The target is a HEPN domain-containing protein from Methylobacteriaceae. Its binding site is a largely helical patch of leucines and isoleucines, bordered by charged side chains and loops.

Target sequence: MPRKLPGPMIDGLMAVSEQLAHASGSMGVRQASMRRGVSSAYYALFHALCTLCADELVGWSKKGSLPPIYRSLDHGLVSKKLRSQEARLIDPAIETIGALFQNLQEKRHAADYAPPSALFSRTEALALIDEARDAITLIEGLDAKARLDLAILLLARPRAA

Starting minibinder, 63 residues: MTKEQAKEILKILKENKDLFSPNFVKAGKKVLEDIIIYGKVTDKEEQLAEVYIRFMKYKLFGE

Here is the predicted structure of the unmutated complex.
């Protein structure tokens, strides 16, 4: 049975992303809002992975232990780890989570740094938000063993060469 | 890690099991016991041990 990730930050970031994707106003205001919505959806997914790790290590009710866990996840390494053979051996759904994470990470980078342009339509922004929701749902669908194994993979430090 | 290091860490785990989730404690205990008994573990088990030690040090010593 799927298990909802604890913590209101994930839901809050997803709600903010949807609100921003529907923003009205000038073309500049709409584009800025959609860029922030895409970025917020990416961070919702990133926070979902951090929440998984915190819940698996200490349990969500021990929130005072969370900052070191959140600091241990590196945005660049998370994508590599999710796409690794080790991740696929844990659960094949993680390959899909990784593909969605990588796409969202790329789109977030564009949203934050691309020159002024009509980078996203509302349809495109909403599709990316749906991808973040899909990835979060897949994380929630992992069984207990897969959740622990994924948390350890994400938290592990790279081996020295 | 050496068998002797694993024995020391296993003792600390048992004395401080309430700092972590039960499933993580159970998995950590098994990995440390495997090191003590067999002297070797898989790469996955080594990762778990590294994660446990790092966050145990944080919880106990603020590192």
């Amino acid at each position: 049975m799927p298990r909802k990730l604890p913590g209101p930050m994930i839901d809050g970031l997803m709600a903010v992303s949807e609100q921003l994707a529907h923003a009205s106003g000038s073309m500049g205001v709409r584009q800025a809002s959609m860029r922030r919505g895409v970025s917020s959806a990416y961070y919702a997914l990133f926070h979902a992975l951090c929440t998984l790790c915190a819940d698996e290590l200490v349990g969500w009710s021990k929130k005072g232990s969370l900052p070191p866990i959140y600091r241990s996840l590196d945005h660049g390494l998370v994508s590599k780890k999710l796409r690794s053979q080790e991740a696929r051996l844990i659960d094949p759904a993680i390959e899909t989570i990784g593909a969605l994470f990588q796409n969202l990470q790329e789109k977030r980078h564009a949203a934050d740094y691309a020159p002024p342009s009509a980078l996203f339509s509302r349809t495109e922004a909403l599709a990316l938000i749906d991808e973040a929701r899909d990835a979060i749902t897949l994380i929630e669908g992992l069984d207990a063993k897969a959740r622990l194994d994924l948390a350890i993979l994400l938290l592990a430090r790279p081996r020295a060469a | 890690m050496t068998k002797e290091q694993a024995k020391e860490i296993l003792k600390i785990l048992k004395e401080n099991k309430d700092l972590f989730s039960p499933n993580f404690v159970k998995a950590g205990k098994k990995v440390l016991e495997d090191i003590i008994i067999y002297g070797k573990v898989t790469d996955k088990e080594e990762q778990l041990a590294e994660v446990y030690i790092r966050f145990m040090k944080y919880k106990l010593f603020g590192e």

All structures and binding outcomes here come from prediction, not measurement.

The binder lays helix 3 across target Leu57, Pro68, Ile69, Ile152, Leu155 and Ala156. Binder Phe24 joins from helix 2, and the loop before it runs along target Glu56 to Lys62. Each mutant is made from the working design, initially this sequence, and compared with it.

## Mutant 1: D43E/L48A

In binder helix 3, Asp43 forms a salt bridge with target Arg159, and Leu48 rests on target Ile152. The mutant ranks lower and is set aside. Glu43 keeps the bridge, but Ala48 hardly reaches the isoleucine, so lost hydrophobic contact is the likelier cause.

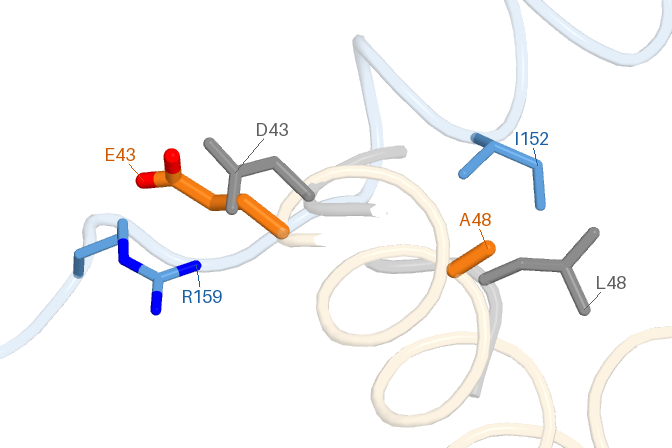
D43E/L48A beside target Ile152 and Arg159, with old side chains gray, new ones orange and target residues blue. Throughout, dashed lines are the polar contacts of just the one model drawn; a bond that most other predictions lack is treated as absent in the text.

## Mutant 2: A27R

Binder Ala27, in helix 2, just grazes target Leu148. With arginine, predicted binding is greatly reduced. Arg27 lies against that leucine and pairs with target Asp149, but also approaches target Lys145. Repulsion or crowding may outweigh the new salt bridge.

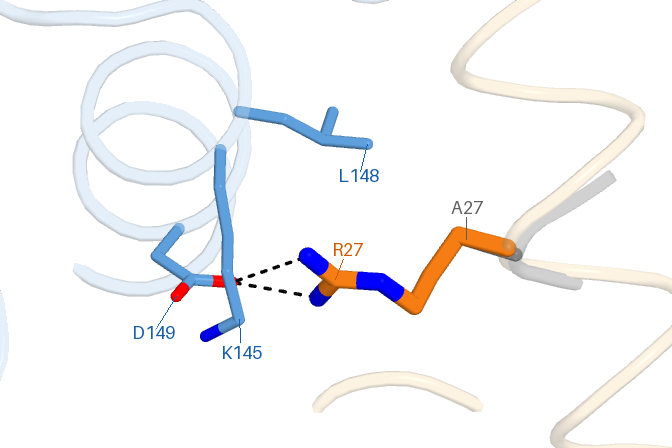
A27R with target Lys145, Leu148 and Asp149.

## Mutant 3: L19K/R54Y

Binder loop residue Leu19 brushes target Val58 and Lys62. Arg54, in helix 3, hydrogen-bonds to target Ser72 and the Leu155 backbone, and lies along target Arg157. The pair ranks far lower, and the binder cannot be placed reliably. Losing the arginine's hydrogen bonds is one possible reason.

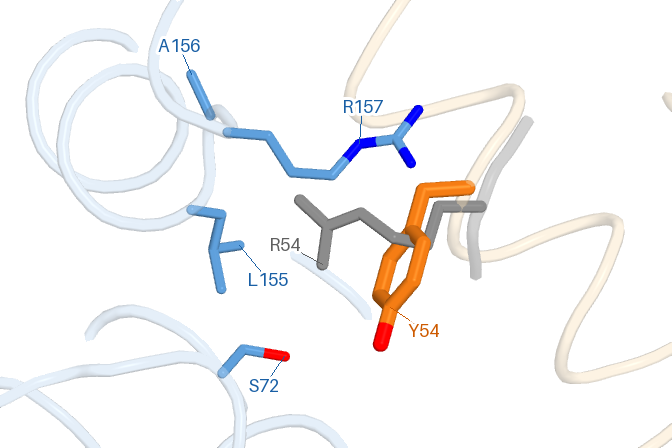
R54Y with target Ser72, Leu155, Ala156 and Arg157.

## Mutant 4: V51I/M56D

Binder Val51 sits among target Ile152, Leu155 and Ala156, while Met56, also in helix 3, has no consistent target partner. Predicted binding is sharply reduced. No dependable complex emerges: isoleucine may overfill a snug site, or aspartate may destabilize the helix.

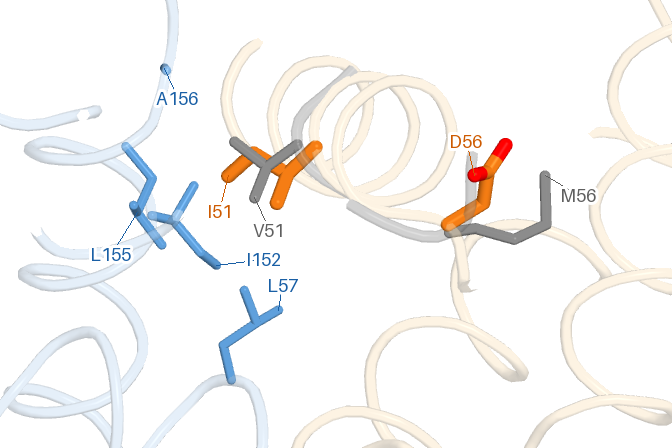
V51I/M56D with target Leu57, Ile152, Leu155 and Ala156.

## Mutant 5: D43V/Q47M

Still on the starting binder, Asp43 pairs with target Arg159, and Gln47, a turn along, touches target Ala156. This mutant ranks higher and becomes the working design. Val43 stays against the arginine without a salt bridge, while Met47 reaches target Leu153 as well as Ala156. Wider nonpolar coverage plausibly helps, though neither mutation is tested alone.

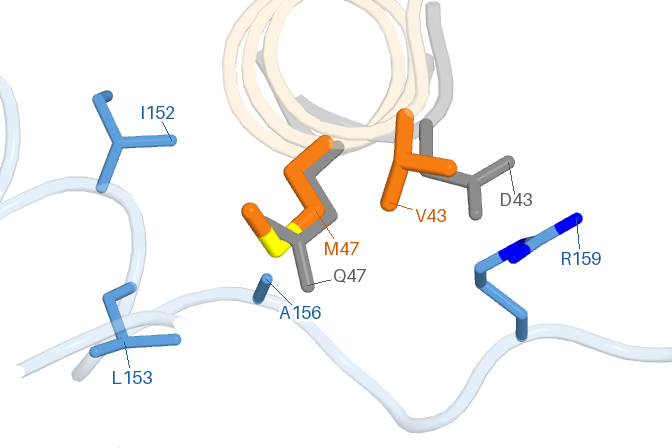
D43V/Q47M with target Ile152, Leu153, Ala156 and Arg159.

## Mutant 6: R54S/F55A

Binder Arg54 engages the target's Leu155 backbone and Arg157, and its neighbor Phe55 covers target Leu57, Pro68, Ile69 and Leu155. The result ranks far lower. Ser54 makes no lasting contact and Ala55 retains only target Leu57, suggesting that the short side chains leave too much surface uncovered.

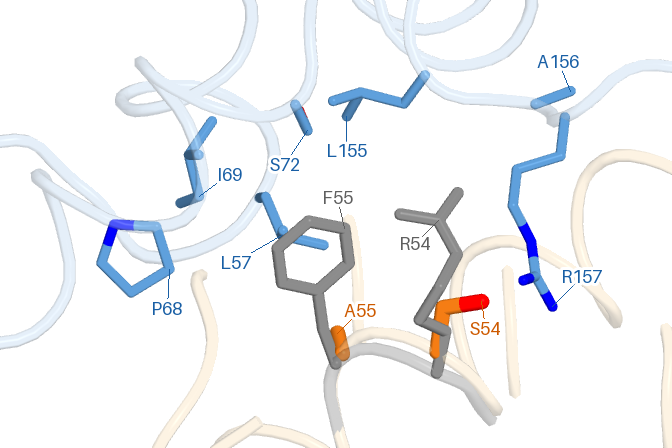
R54S/F55A with target Leu57, Pro68, Ile69, Ser72 and Leu155 to Arg157.

## Mutant 7: V51F/R54Y

Binder Val51 nestles against target Ile152, Leu155 and Ala156, and binder Arg54 bonds to the backbone of that same leucine. Predicted binding is much reduced. Phe51 reaches the same residues as valine, but Tyr54 loses the hydrogen bond and binder Met47 leaves target Leu153. The two rings may force the helix to sit differently.

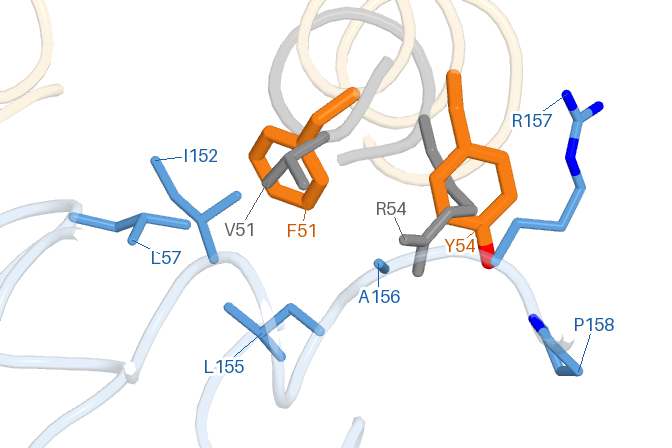
V51F/R54Y, the old binder laid onto the new pose, with target Leu57, Ile152 and Leu155 to Pro158.

## Mutant 8: S21K

Ser21, in the binder loop, hydrogen-bonds to the target backbone at Glu56 and Leu57 and touches target Val58. Predicted binding is improved, and lysine is carried forward. Lys21 keeps the main-chain bond to target Leu57, stretches along target Glu56 to Gly59 and bonds to the target Asp55 backbone. Its length probably provides packing while delivering an amine to an exposed carbonyl near the helix end.

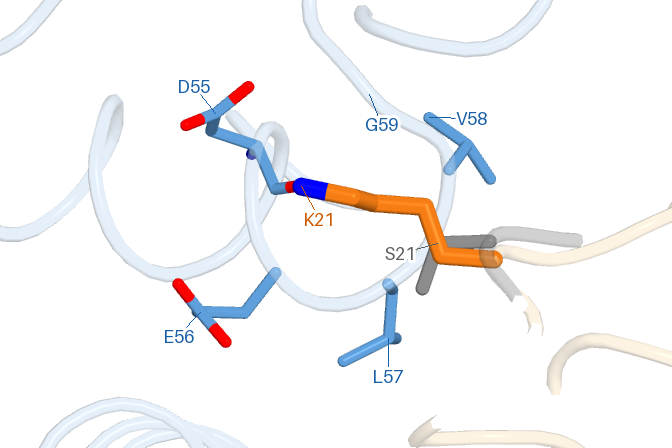
S21K with target Asp55 to Gly59.

## Mutant 9: E4K

Binder Glu4 lies in helix 1, away from the target. Reversing its charge leaves predicted binding essentially unchanged, and the mutation is not kept. Lys4 finds no partner either, which presumably explains the indifference.

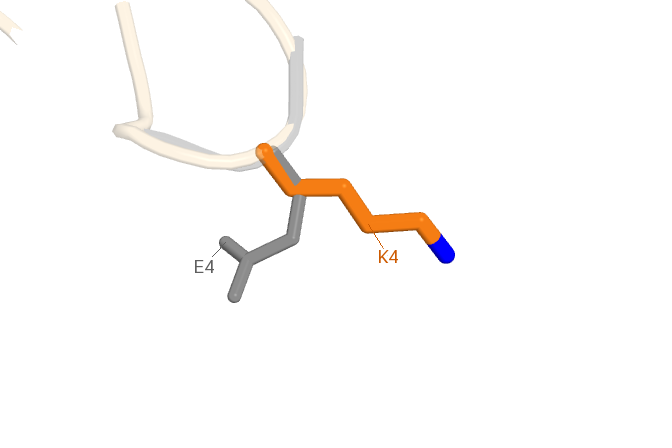
E4K, with no target residue near enough to draw.

## Mutant 10: D18W/F20Y

In the binder loop, Asp18 bonds through its backbone to target Lys62, and Phe20 leans on target Leu57 and Val58. This mutant ranks far lower. Trp18 preserves the bond, while Tyr20 loses target Leu57. So modest a contact change does not readily explain the drop, although the bulkier residues might strain the loop.

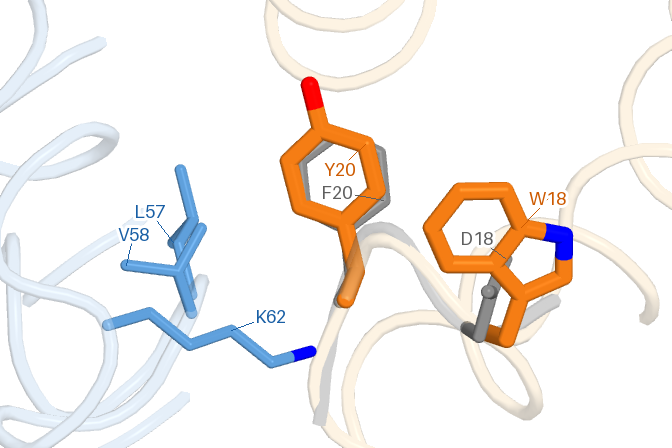
D18W/F20Y with target Leu57, Val58 and Lys62.

## Mutant 11: V51W

Here binder Val51, against target Ile152, Leu155 and Ala156, changes alone. Predicted binding is greatly reduced, with no trustworthy placement of the binder. The indole is probably too large for this central position, consistent with the isoleucine and phenylalanine mutants.

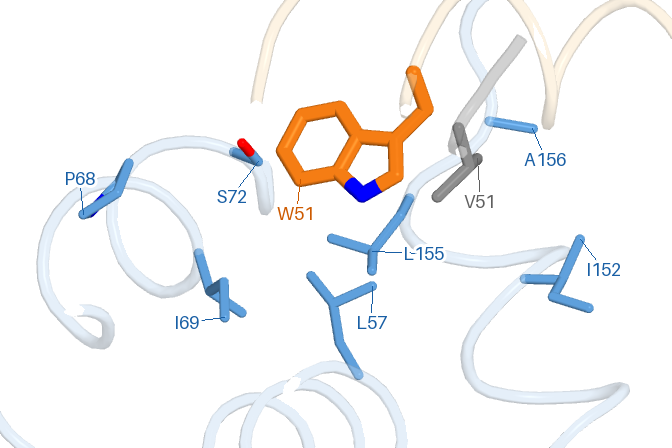
V51W with target Leu57, Pro68, Ile69, Ser72, Ile152, Leu155 and Ala156.

## Mutant 12: L48Y/F61Y

Binder Leu48 contacts target Ile152, while Phe61, at the end of helix 3, has no regular target contact. The pair ranks higher, and both enter the working design. Tyr48 spans target Leu148 and Ile152 and hydrogen-bonds to target Asp149, a natural fit for a ring with a polar tip. Tyr61 stays off the interface, so Tyr48 is the likelier contributor, though the pair is never separated.

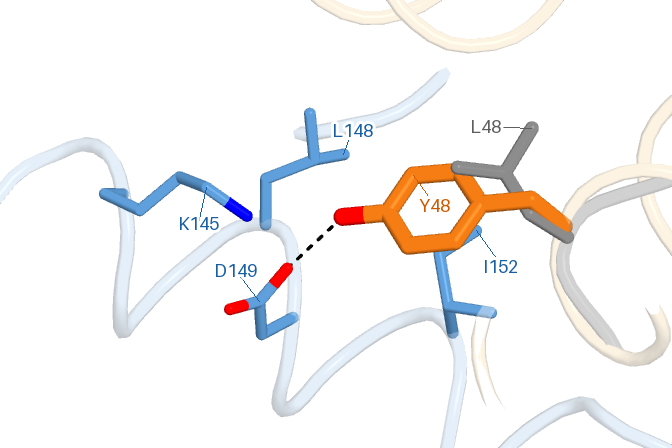
L48Y with target Lys145, Leu148, Asp149 and Ile152.

## Mutant 13: K21S

Binder Lys21, which runs along target Asp55 to Gly59, returns to serine. The reversion ranks far lower, so lysine stays. Ser21 recovers its original contacts but covers less of the target segment, supporting the idea that reach matters here.

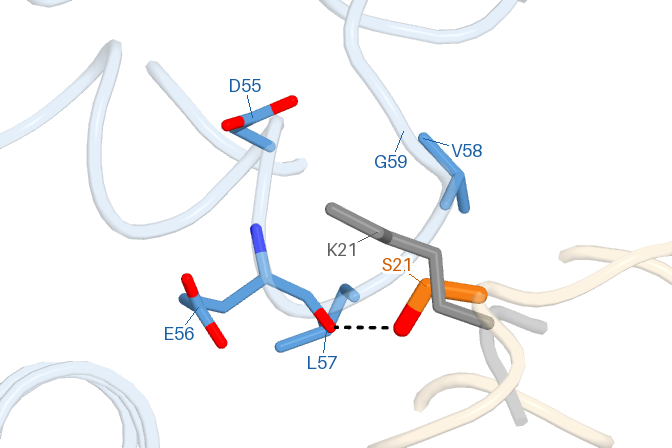
K21S with target Asp55 to Gly59.

## Mutant 14: K44A/E46S

Early in helix 3, binder Lys44 forms a salt bridge with target Asp149 close to target Lys145, and binder Glu46 skims target Arg159. Predicted binding is about unchanged, and the working design stands. Neither new residue engages the target. The bridge may be worth little because the nearby like charge offsets it.

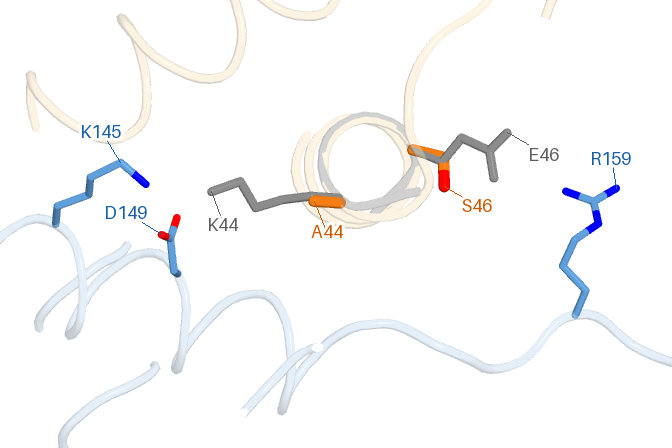
K44A/E46S with target Lys145, Asp149 and Arg159.

## Mutant 15: F55S/K57R

Binder Phe55 lies over target Leu57, Pro68, Ile69 and Leu155, whereas binder Lys57 has no stable partner. The mutant ranks lower. Ser55 only grazes target Leu57 and Leu66, and Arg57 remains unengaged. Losing the ring probably accounts for the decline, perhaps softened as binder Tyr58 gains target Leu66 and Pro67.

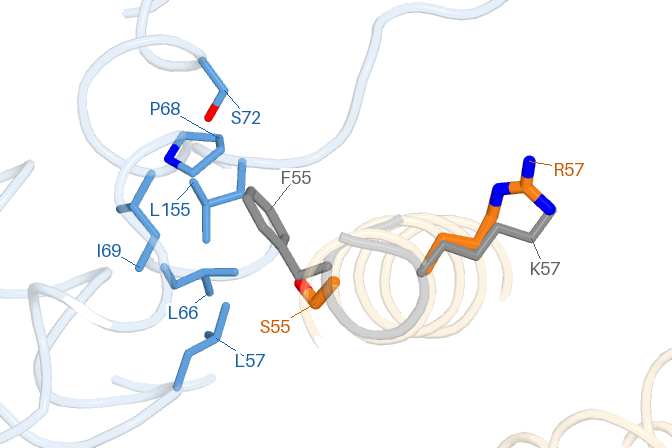
F55S/K57R with target Leu57, Leu66, Pro68, Ile69, Ser72 and Leu155.

## Mutant 16: F24N/F55V

Binder Phe24 bridges target Leu57, Leu148 and Ile152, and binder Phe55 covers the adjoining patch around target Pro68. Predicted binding is sharply reduced. Asn24 bonds to the target backbone at Glu56 and Leu57 but gives up target Leu148 and Ile152. Val55 keeps only target Ile69, and the binder loop sheds contacts too. New hydrogen bonds apparently cannot replace the packing of two rings.

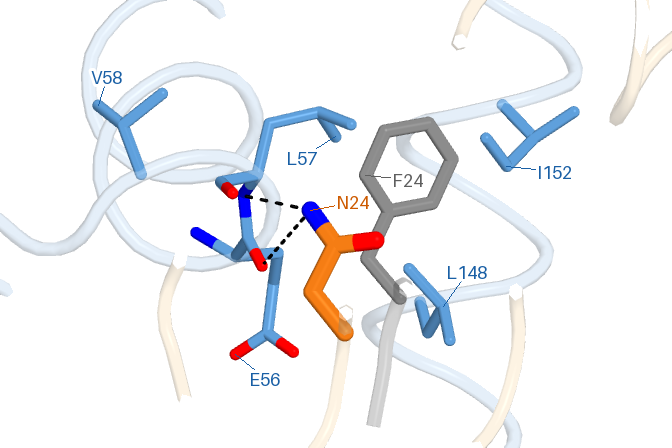
F24N with target Glu56, Leu57, Val58, Leu148 and Ile152.

## Mutant 17: K59I

Binder Lys59, late in helix 3, hydrogen-bonds to target Ser65. The mutant ranks about level and is not adopted. Ile59 makes only glancing contact with target Val58 and Ser65, so this peripheral bond seems dispensable.

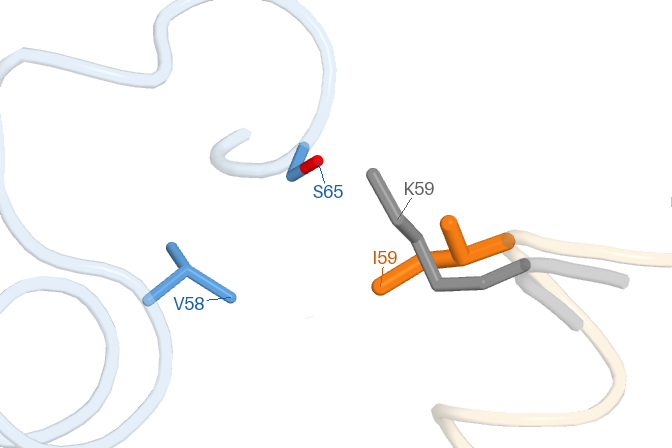
K59I with target Val58 and Ser65.

## The resulting design

The best design is mutant 12, which carries S21K/D43V/Q47M/L48Y/F61Y and ranks far higher than the start.

Final sequence: MTKEQAKEILKILKENKDLFKPNFVKAGKKVLEDIIIYGKVTVKEEMYAEVYIRFMKYKLYGE

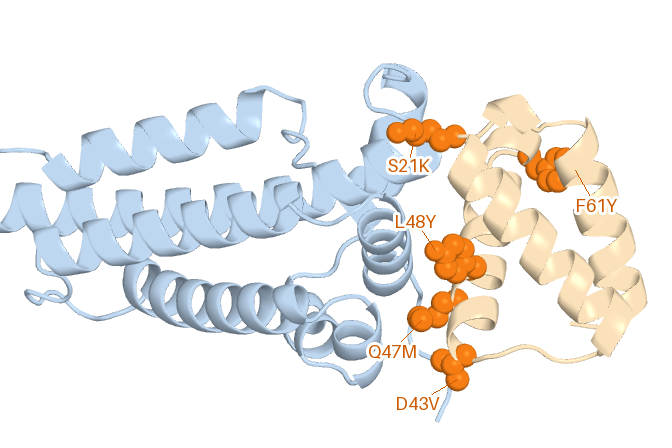
The whole final complex, target pale blue and binder pale orange, with side chains that differ from the start as orange spheres.

## What this target wants

The predictions favor a closely fitted hydrophobic center over target Leu57, Ile152 and Leu155. On the binder, that means a compact valine at 51, flanked by phenylalanines at 24 and 55. Around it they favor binder side chains with reach: Lys21 and Arg54 to bond to the target backbone, Met47 to extend nonpolar coverage, and Tyr48 to combine packing with a bond to target Asp149. Of these, only positions 21 and 51 are tested singly, so the other preferences are inferred from pairs.

The predictions disfavor extra bulk at binder position 51, arginine at 27, short replacements at 21, 24, 48, 54 or 55, tyrosine at 54, and the D18W/F20Y loop. Peripheral polar contacts appear less important, since those of binder positions 43, 44 and 59 are each lost in a mutant whose predicted binding holds or improves.